The target was a DUF4357 domain-containing protein from Halomonas.

Target sequence: MVFSRDAGDFSAIGYRCVEAASSQAAGASSEQVEPPLTLYLNERGAEGTGREVADGFVVLKCSLARIEETLSIHDYMREQRQLLQMRGVLAPQNGKLIFTQDFRFSSPSTAAGVLVGGSANGRLAWKDLNGVTLKSLQDARLAKI

Starting antibody Fv, with VH and VL each numbered sequentially: VH: QVQLQESGAELVRPGASVKLSCKASGYTFTRFFMNWVKQRPGQGLEWIGNINPSNGQTNYNQKFKDKATLTVDKSSNTAYIQLSSPTSEDSAVYYCTRPALEDDYWGQGTTLTVSA VL: DIQLTQSPALMSASPGEKVTMTCSASSSVNDVYWYQQKPRSSPKPWIYLTSKLDSGVPARFSGSGSGTSYSLTISSMEAEDAATYYCQQDRNLTVTFGGGTKLELK

All structures and outcomes here were predicted by computation, and none was tested experimentally.

In the first trial, VH P99N + VL L93N seemed, by prediction, to bind about as strongly as the starting design, which remained the template. VL L93 had rested against target E79, Q82, L83 and M86. Asparagine kept only Q82 and M86, but hydrogen-bonded to Q82. VH N99 settled against target R87, while VH L101 lost its backbone hydrogen bond to that residue. Gains and losses may have cancelled.

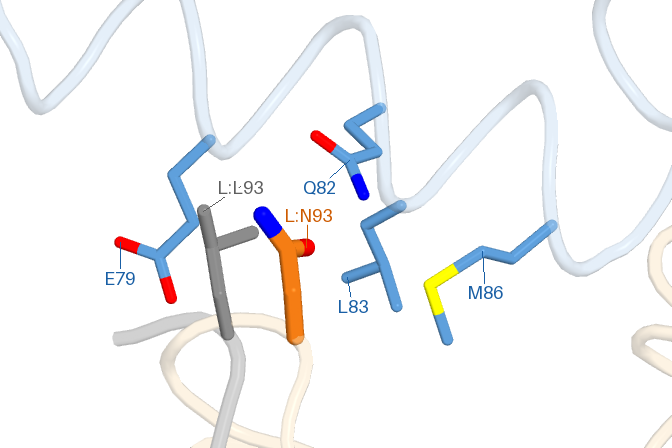
VL L93N is shown with the old side chain in gray, the new one in orange and target E79, Q82, L83 and M86 in blue. Only one of the repeated predictions is pictured each time, with dashes for its possible hydrogen bonds; the text follows the consensus of the predictions, so the two can differ.

The second trial assessed VH N50I + VH L101N, whose predicted binding was far weaker than the template's. VH N50 had only grazed target M86, whereas VH L101 had lain against target V89, Q101 and F103. No reliable complex emerged for the variant. Putting a polar amide on that largely hydrophobic patch was a plausible cause, although the two replacements were not separated.

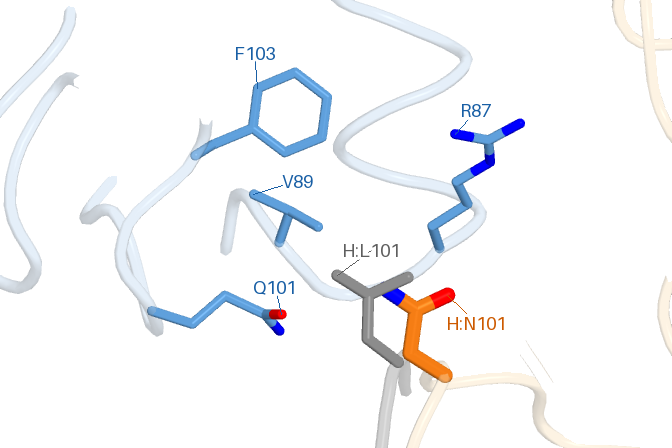
VH L101N is shown with target R87, V89, Q101 and F103.

The third trial, VH L101M, was classed as enhancing predicted affinity and became the template. Methionine kept target V89 and F103, gave up Q101, and leaned on R87 in place of the backbone hydrogen bond. Elsewhere, VH R31 gained hydrogen bonds to target T100 and the G88 backbone. A flexible but still hydrophobic side chain probably fitted this patch better than branched leucine.

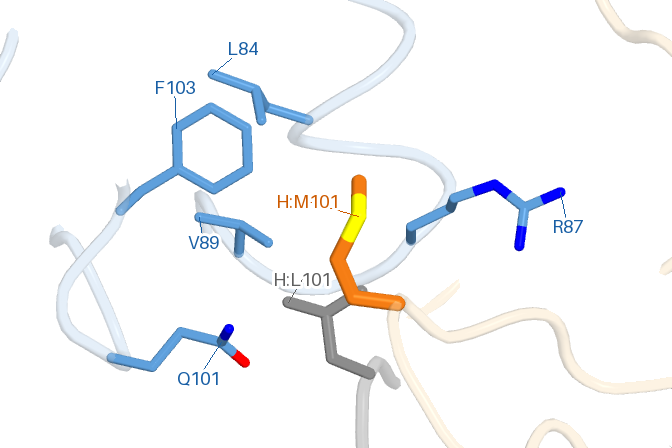
VH L101M is shown with target L84, R87, V89, Q101 and F103.

In the fourth trial, VH F33I + VH P99Y appeared in the model to bind about as strongly as the template, which was kept. Isoleucine still touched target M86 but lacked phenylalanine's backbone hydrogen bond to it and its contact with Q85. Tyrosine met target R87, where proline had met both M86 and R87. The binder shifted, and VH R31 moved its hydrogen bonds to target Q93 and the P92 backbone, so the new position may have offset the losses.

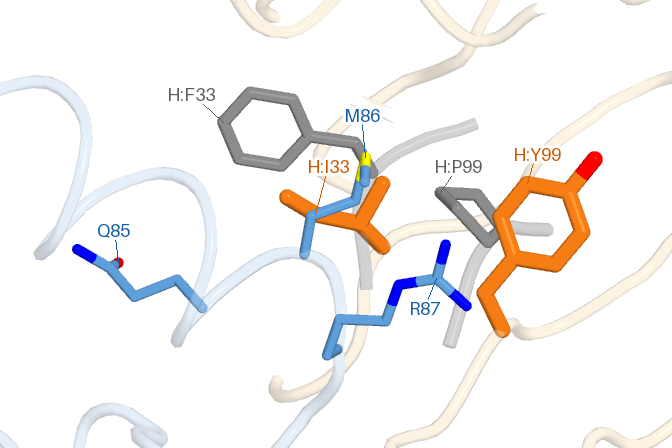
VH F33I + VH P99Y is shown with target Q85, M86 and R87.

The fifth trial examined VH R31V + VL L93Q, whose computed binding was stronger, making it the new template. Valine gave up arginine's hydrogen bonds and sat against target Y15, G88 and A91, a surface that plausibly suited a compact nonpolar group. Glutamine kept target Q82 and M86 but left L83. As the binder moved, VH M101 reached target L83 and VL R91 came against target E79. Neither replacement could be credited alone.

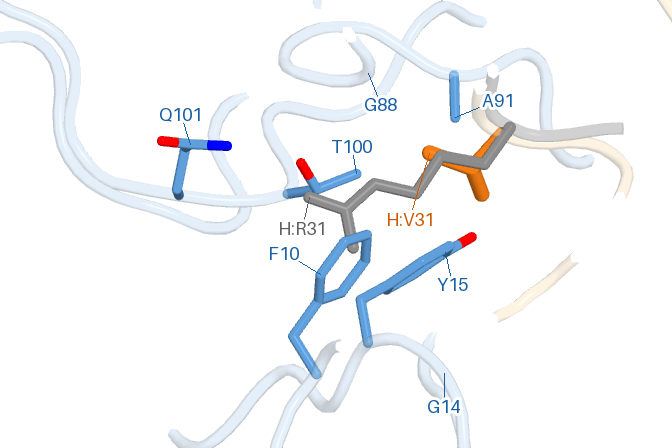
VH R31V is shown with target residues including Y15, G88, A91 and T100.

The sixth trial, VH G26W + VH F33Y, was classed as reducing predicted affinity and was dropped. Tyrosine reproduced phenylalanine's contacts with target Q85 and M86, including the backbone hydrogen bond, and VH position 26 had no lasting target contact before or after. The contacts therefore did not explain the loss. Glycine allows unusual backbone angles, so removing it may have strained the loop.

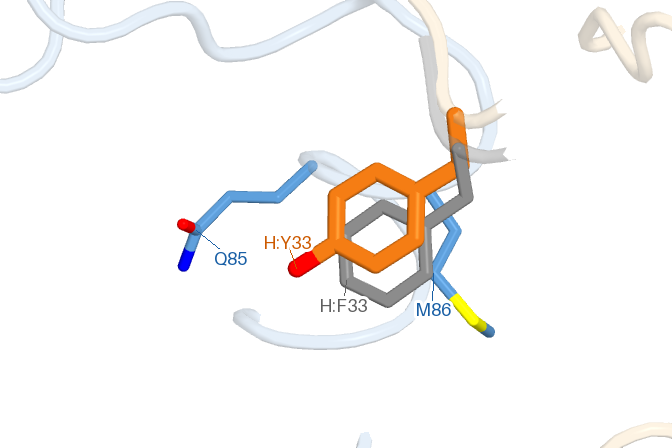
VH F33Y is shown with target Q85 and M86.

In the seventh trial, VL Q88Y + VL R91N seemed, by prediction, to bind less strongly than the template and was set aside. Tyrosine hydrogen-bonded to target R87, which glutamine had scarcely reached, but asparagine lost arginine's salt bridge to target E79. The binder shifted, and VL N30 also lost its hydrogen bond to E79. Releasing this acidic residue probably cost more than the new bond supplied.

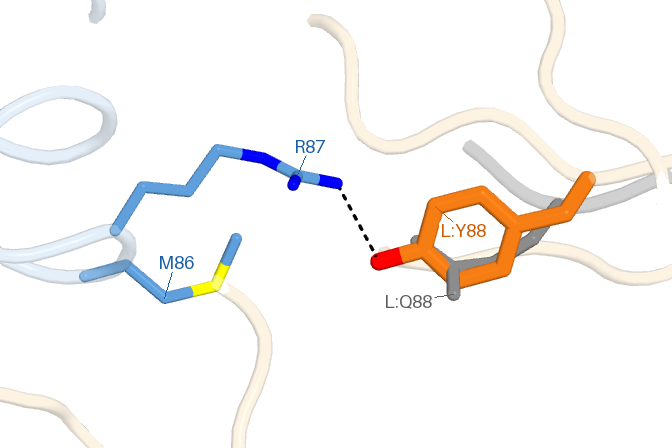
VL Q88Y is shown with target M86 and R87.

The eighth trial concerned VH Y27D alone, and its modelled binding was far weaker than that of the template, which stayed. Tyrosine had only brushed target F10, yet the variant could not be placed reliably on the target. So slight a contact hardly explained so large a loss. An aromatic residue here often supports the fold of CDR-H1, which a small charged aspartate may have failed to do.

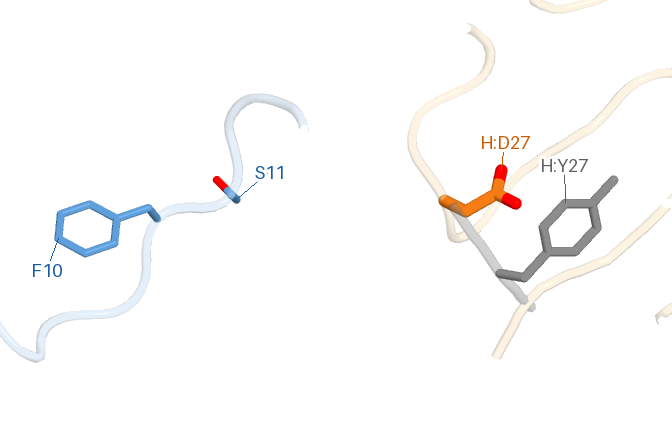
VH Y27D is shown with target F10 and S11.

The ninth trial, VH Y27L + VL Y33R, was predicted to be affinity-reducing and was not kept. Leucine grazed target I13 instead of F10. VL Y33 had lain against target R87, whereas arginine found no stable partner, perhaps because the like charges repelled. The binder moved, and VH V31 lost target Y15 and G88, consistent with a disturbed CDR-H1. A new salt bridge from VL D31 to target R87 apparently did not compensate.

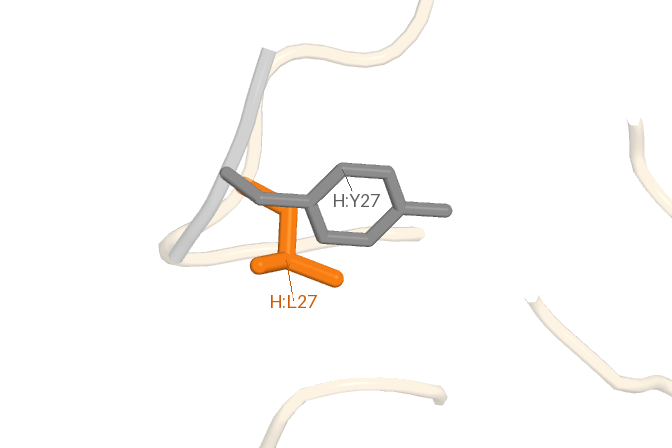
VH Y27L is shown with the old binder laid onto the new pose and no target residue near enough to draw.

In the tenth trial, VH Y27Q + VL R91F appeared in the model to bind far less strongly, leaving the template unchanged. No dependable arrangement of the complex was found. The pair removed both the VH tyrosine near target F10 and the VL charge paired with target E79. Earlier trials had suggested that each mattered, so either or both could have been responsible.

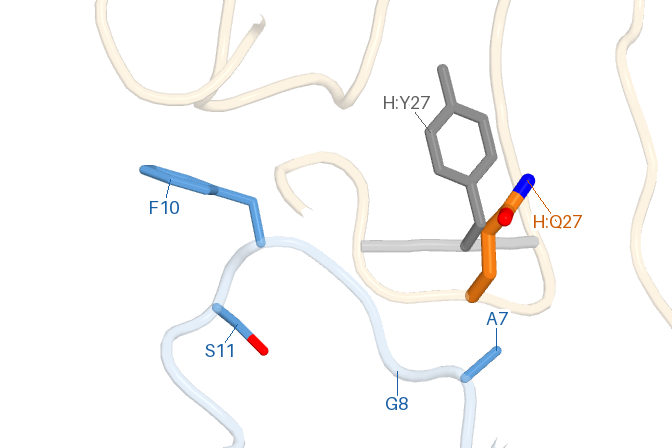
VH Y27Q is shown with target A7, G8, F10 and S11.

The eleventh trial assessed VH V31R + VH M101D, whose predicted binding was far weaker than the template's, and it was discarded. Its placement was too uncertain to reveal new contacts. Valine had touched target Y15, G88 and A91, but earlier templates had tolerated arginine there. Suspicion thus fell on aspartate, which put a charge where methionine had covered hydrophobic target L83, V89 and F103.

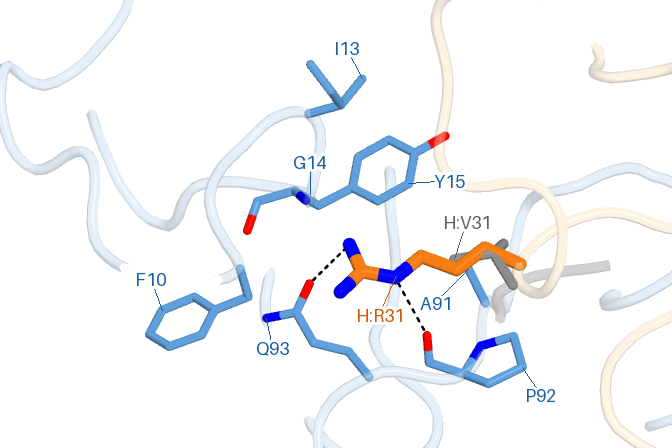
VH V31R is shown with target residues including Y15, A91, P92 and Q93.

The twelfth trial, VH N50F + VH P99L, was classed as lowering computed affinity and was not carried forward. Phenylalanine pressed on target M86, which asparagine had hardly touched, while leucine loosened proline's contact with target R87. VL N30 lost its hydrogen bond to target E79, and VL R91 no longer lay against that residue. Added bulk near M86 may have disturbed the fit farther along the helix.

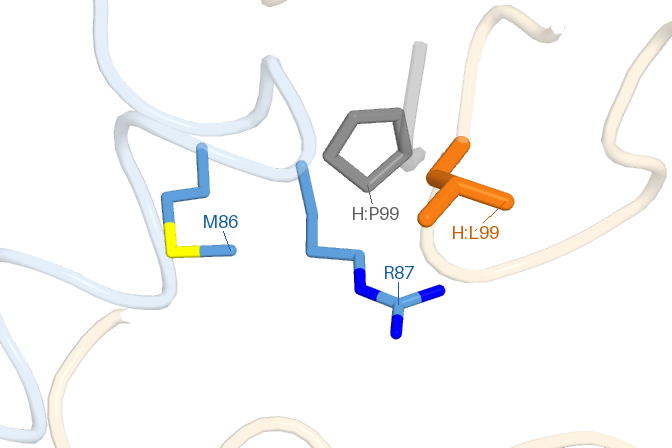
VH P99L is shown with target M86 and R87.

In the thirteenth trial, VH S54N + VH P99F seemed, by prediction, to bind about as strongly as the template, which was retained. Asparagine met target P92 more fully than serine had, while phenylalanine only skimmed target M86 and R87. VL Q88 gained a hydrogen bond to target R87, and VL N30 lost one to target E79. These exchanges apparently balanced.

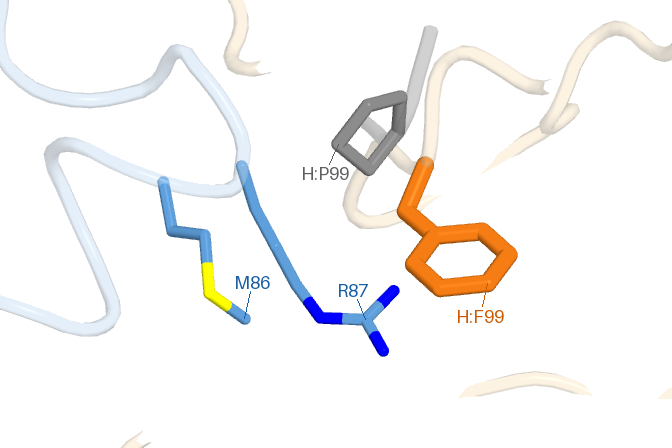
VH P99F is shown with target M86 and R87.

The fourteenth trial examined VH S54Y + VL R91K, whose modelled binding was stronger, and it became the template. Tyrosine rested on target P92, which serine had scarcely reached, and aromatic rings often stack well on proline. Lysine preserved the salt bridge to target E79, and VL Q93 gained a hydrogen bond to the backbone of target Q82. Added packing with the charge conserved was a likely explanation, though neither replacement was tested alone.

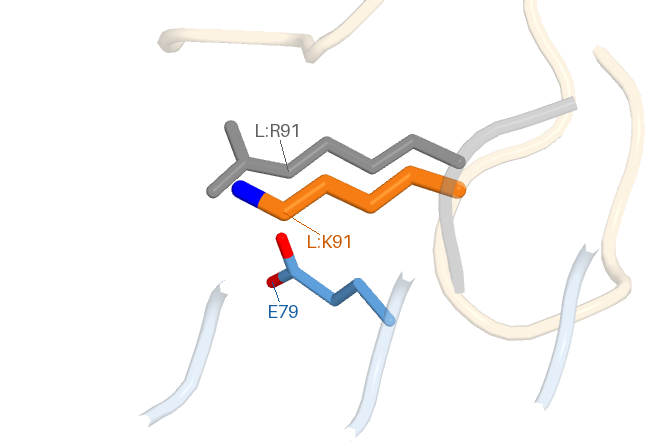
VL R91K is shown with target E79.

The fifteenth trial, VH F33Y + VL Y33W, was predicted to be affinity-neutral, so the template stood. The VH tyrosine kept phenylalanine's interactions with target M86 and added Q85, and the VL tryptophan lay against target R87 as tyrosine had. VL Q93 lost its hydrogen bond to target Q82. Exchanging aromatic rings seemed tolerable, which pointed tentatively to VH G26W as the problem in the sixth trial.

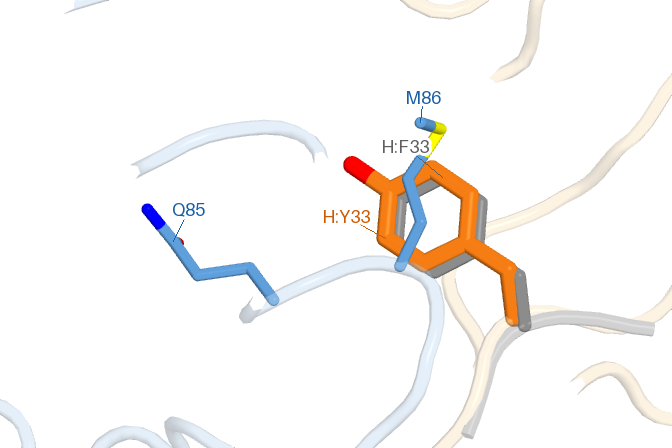
VH F33Y is shown beside target Q85 and M86.

The best design came from the fourteenth trial and carried VH R31V + VH S54Y + VH L101M + VL R91K + VL L93Q. It was predicted to bind far more strongly than the starting design, and its interface was modelled with confidence.

Final sequence: VH: QVQLQESGAELVRPGASVKLSCKASGYTFTVFFMNWVKQRPGQGLEWIGNINPYNGQTNYNQKFKDKATLTVDKSSNTAYIQLSSPTSEDSAVYYCTRPAMEDDYWGQGTTLTVSA VL: DIQLTQSPALMSASPGEKVTMTCSASSSVNDVYWYQQKPRSSPKPWIYLTSKLDSGVPARFSGSGSGTSYSLTISSMEAEDAATYYCQQDKNQTVTFGGGTKLELK

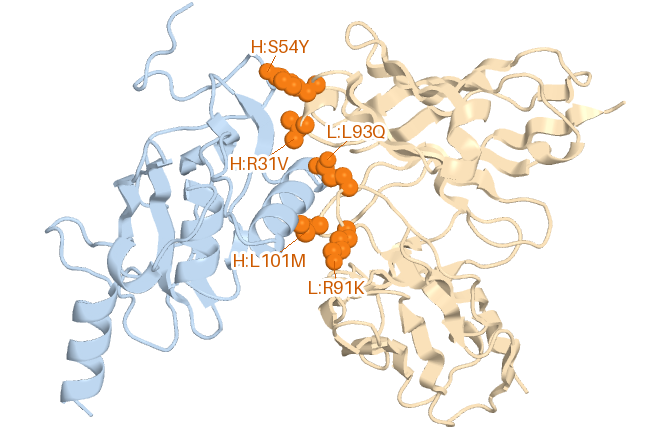
The final complex is shown with the target in pale blue, the binder in pale orange and the side chains that differ from the start as orange spheres.

Overall, the predictions favored a binder that gripped the target's helical stretch from Y76 to R87. Target R87 took salt bridges from VH D104 and VL D90, a hydrogen bond from the VH A100 backbone, and aromatic packing from VH F32 and VL Y33. Target M86 was held by VH F33, VH P99, VL D90 and VL Q93, while target E79 was best served by a positive residue at VL 91 and a hydrogen bond from VL N30. The preferred nonpolar contacts were flexible methionine at VH 101 against target L83, V89 and F103, compact valine at VH 31 against target Y15, G88 and A91, and tyrosine at VH 54 on target P92. Of these, only the methionine's benefit was isolated.

The predictions also favored keeping VH Y27, and less certainly VH G26 and VH N50, despite their sparse contacts, whereas VH 33 and VH 99 allowed some variation. On the evidence of paired replacements, they disfavored short polar or acidic residues at VH 101, loss of the charge at VL 91, and a positive charge at VL 33 beside target R87.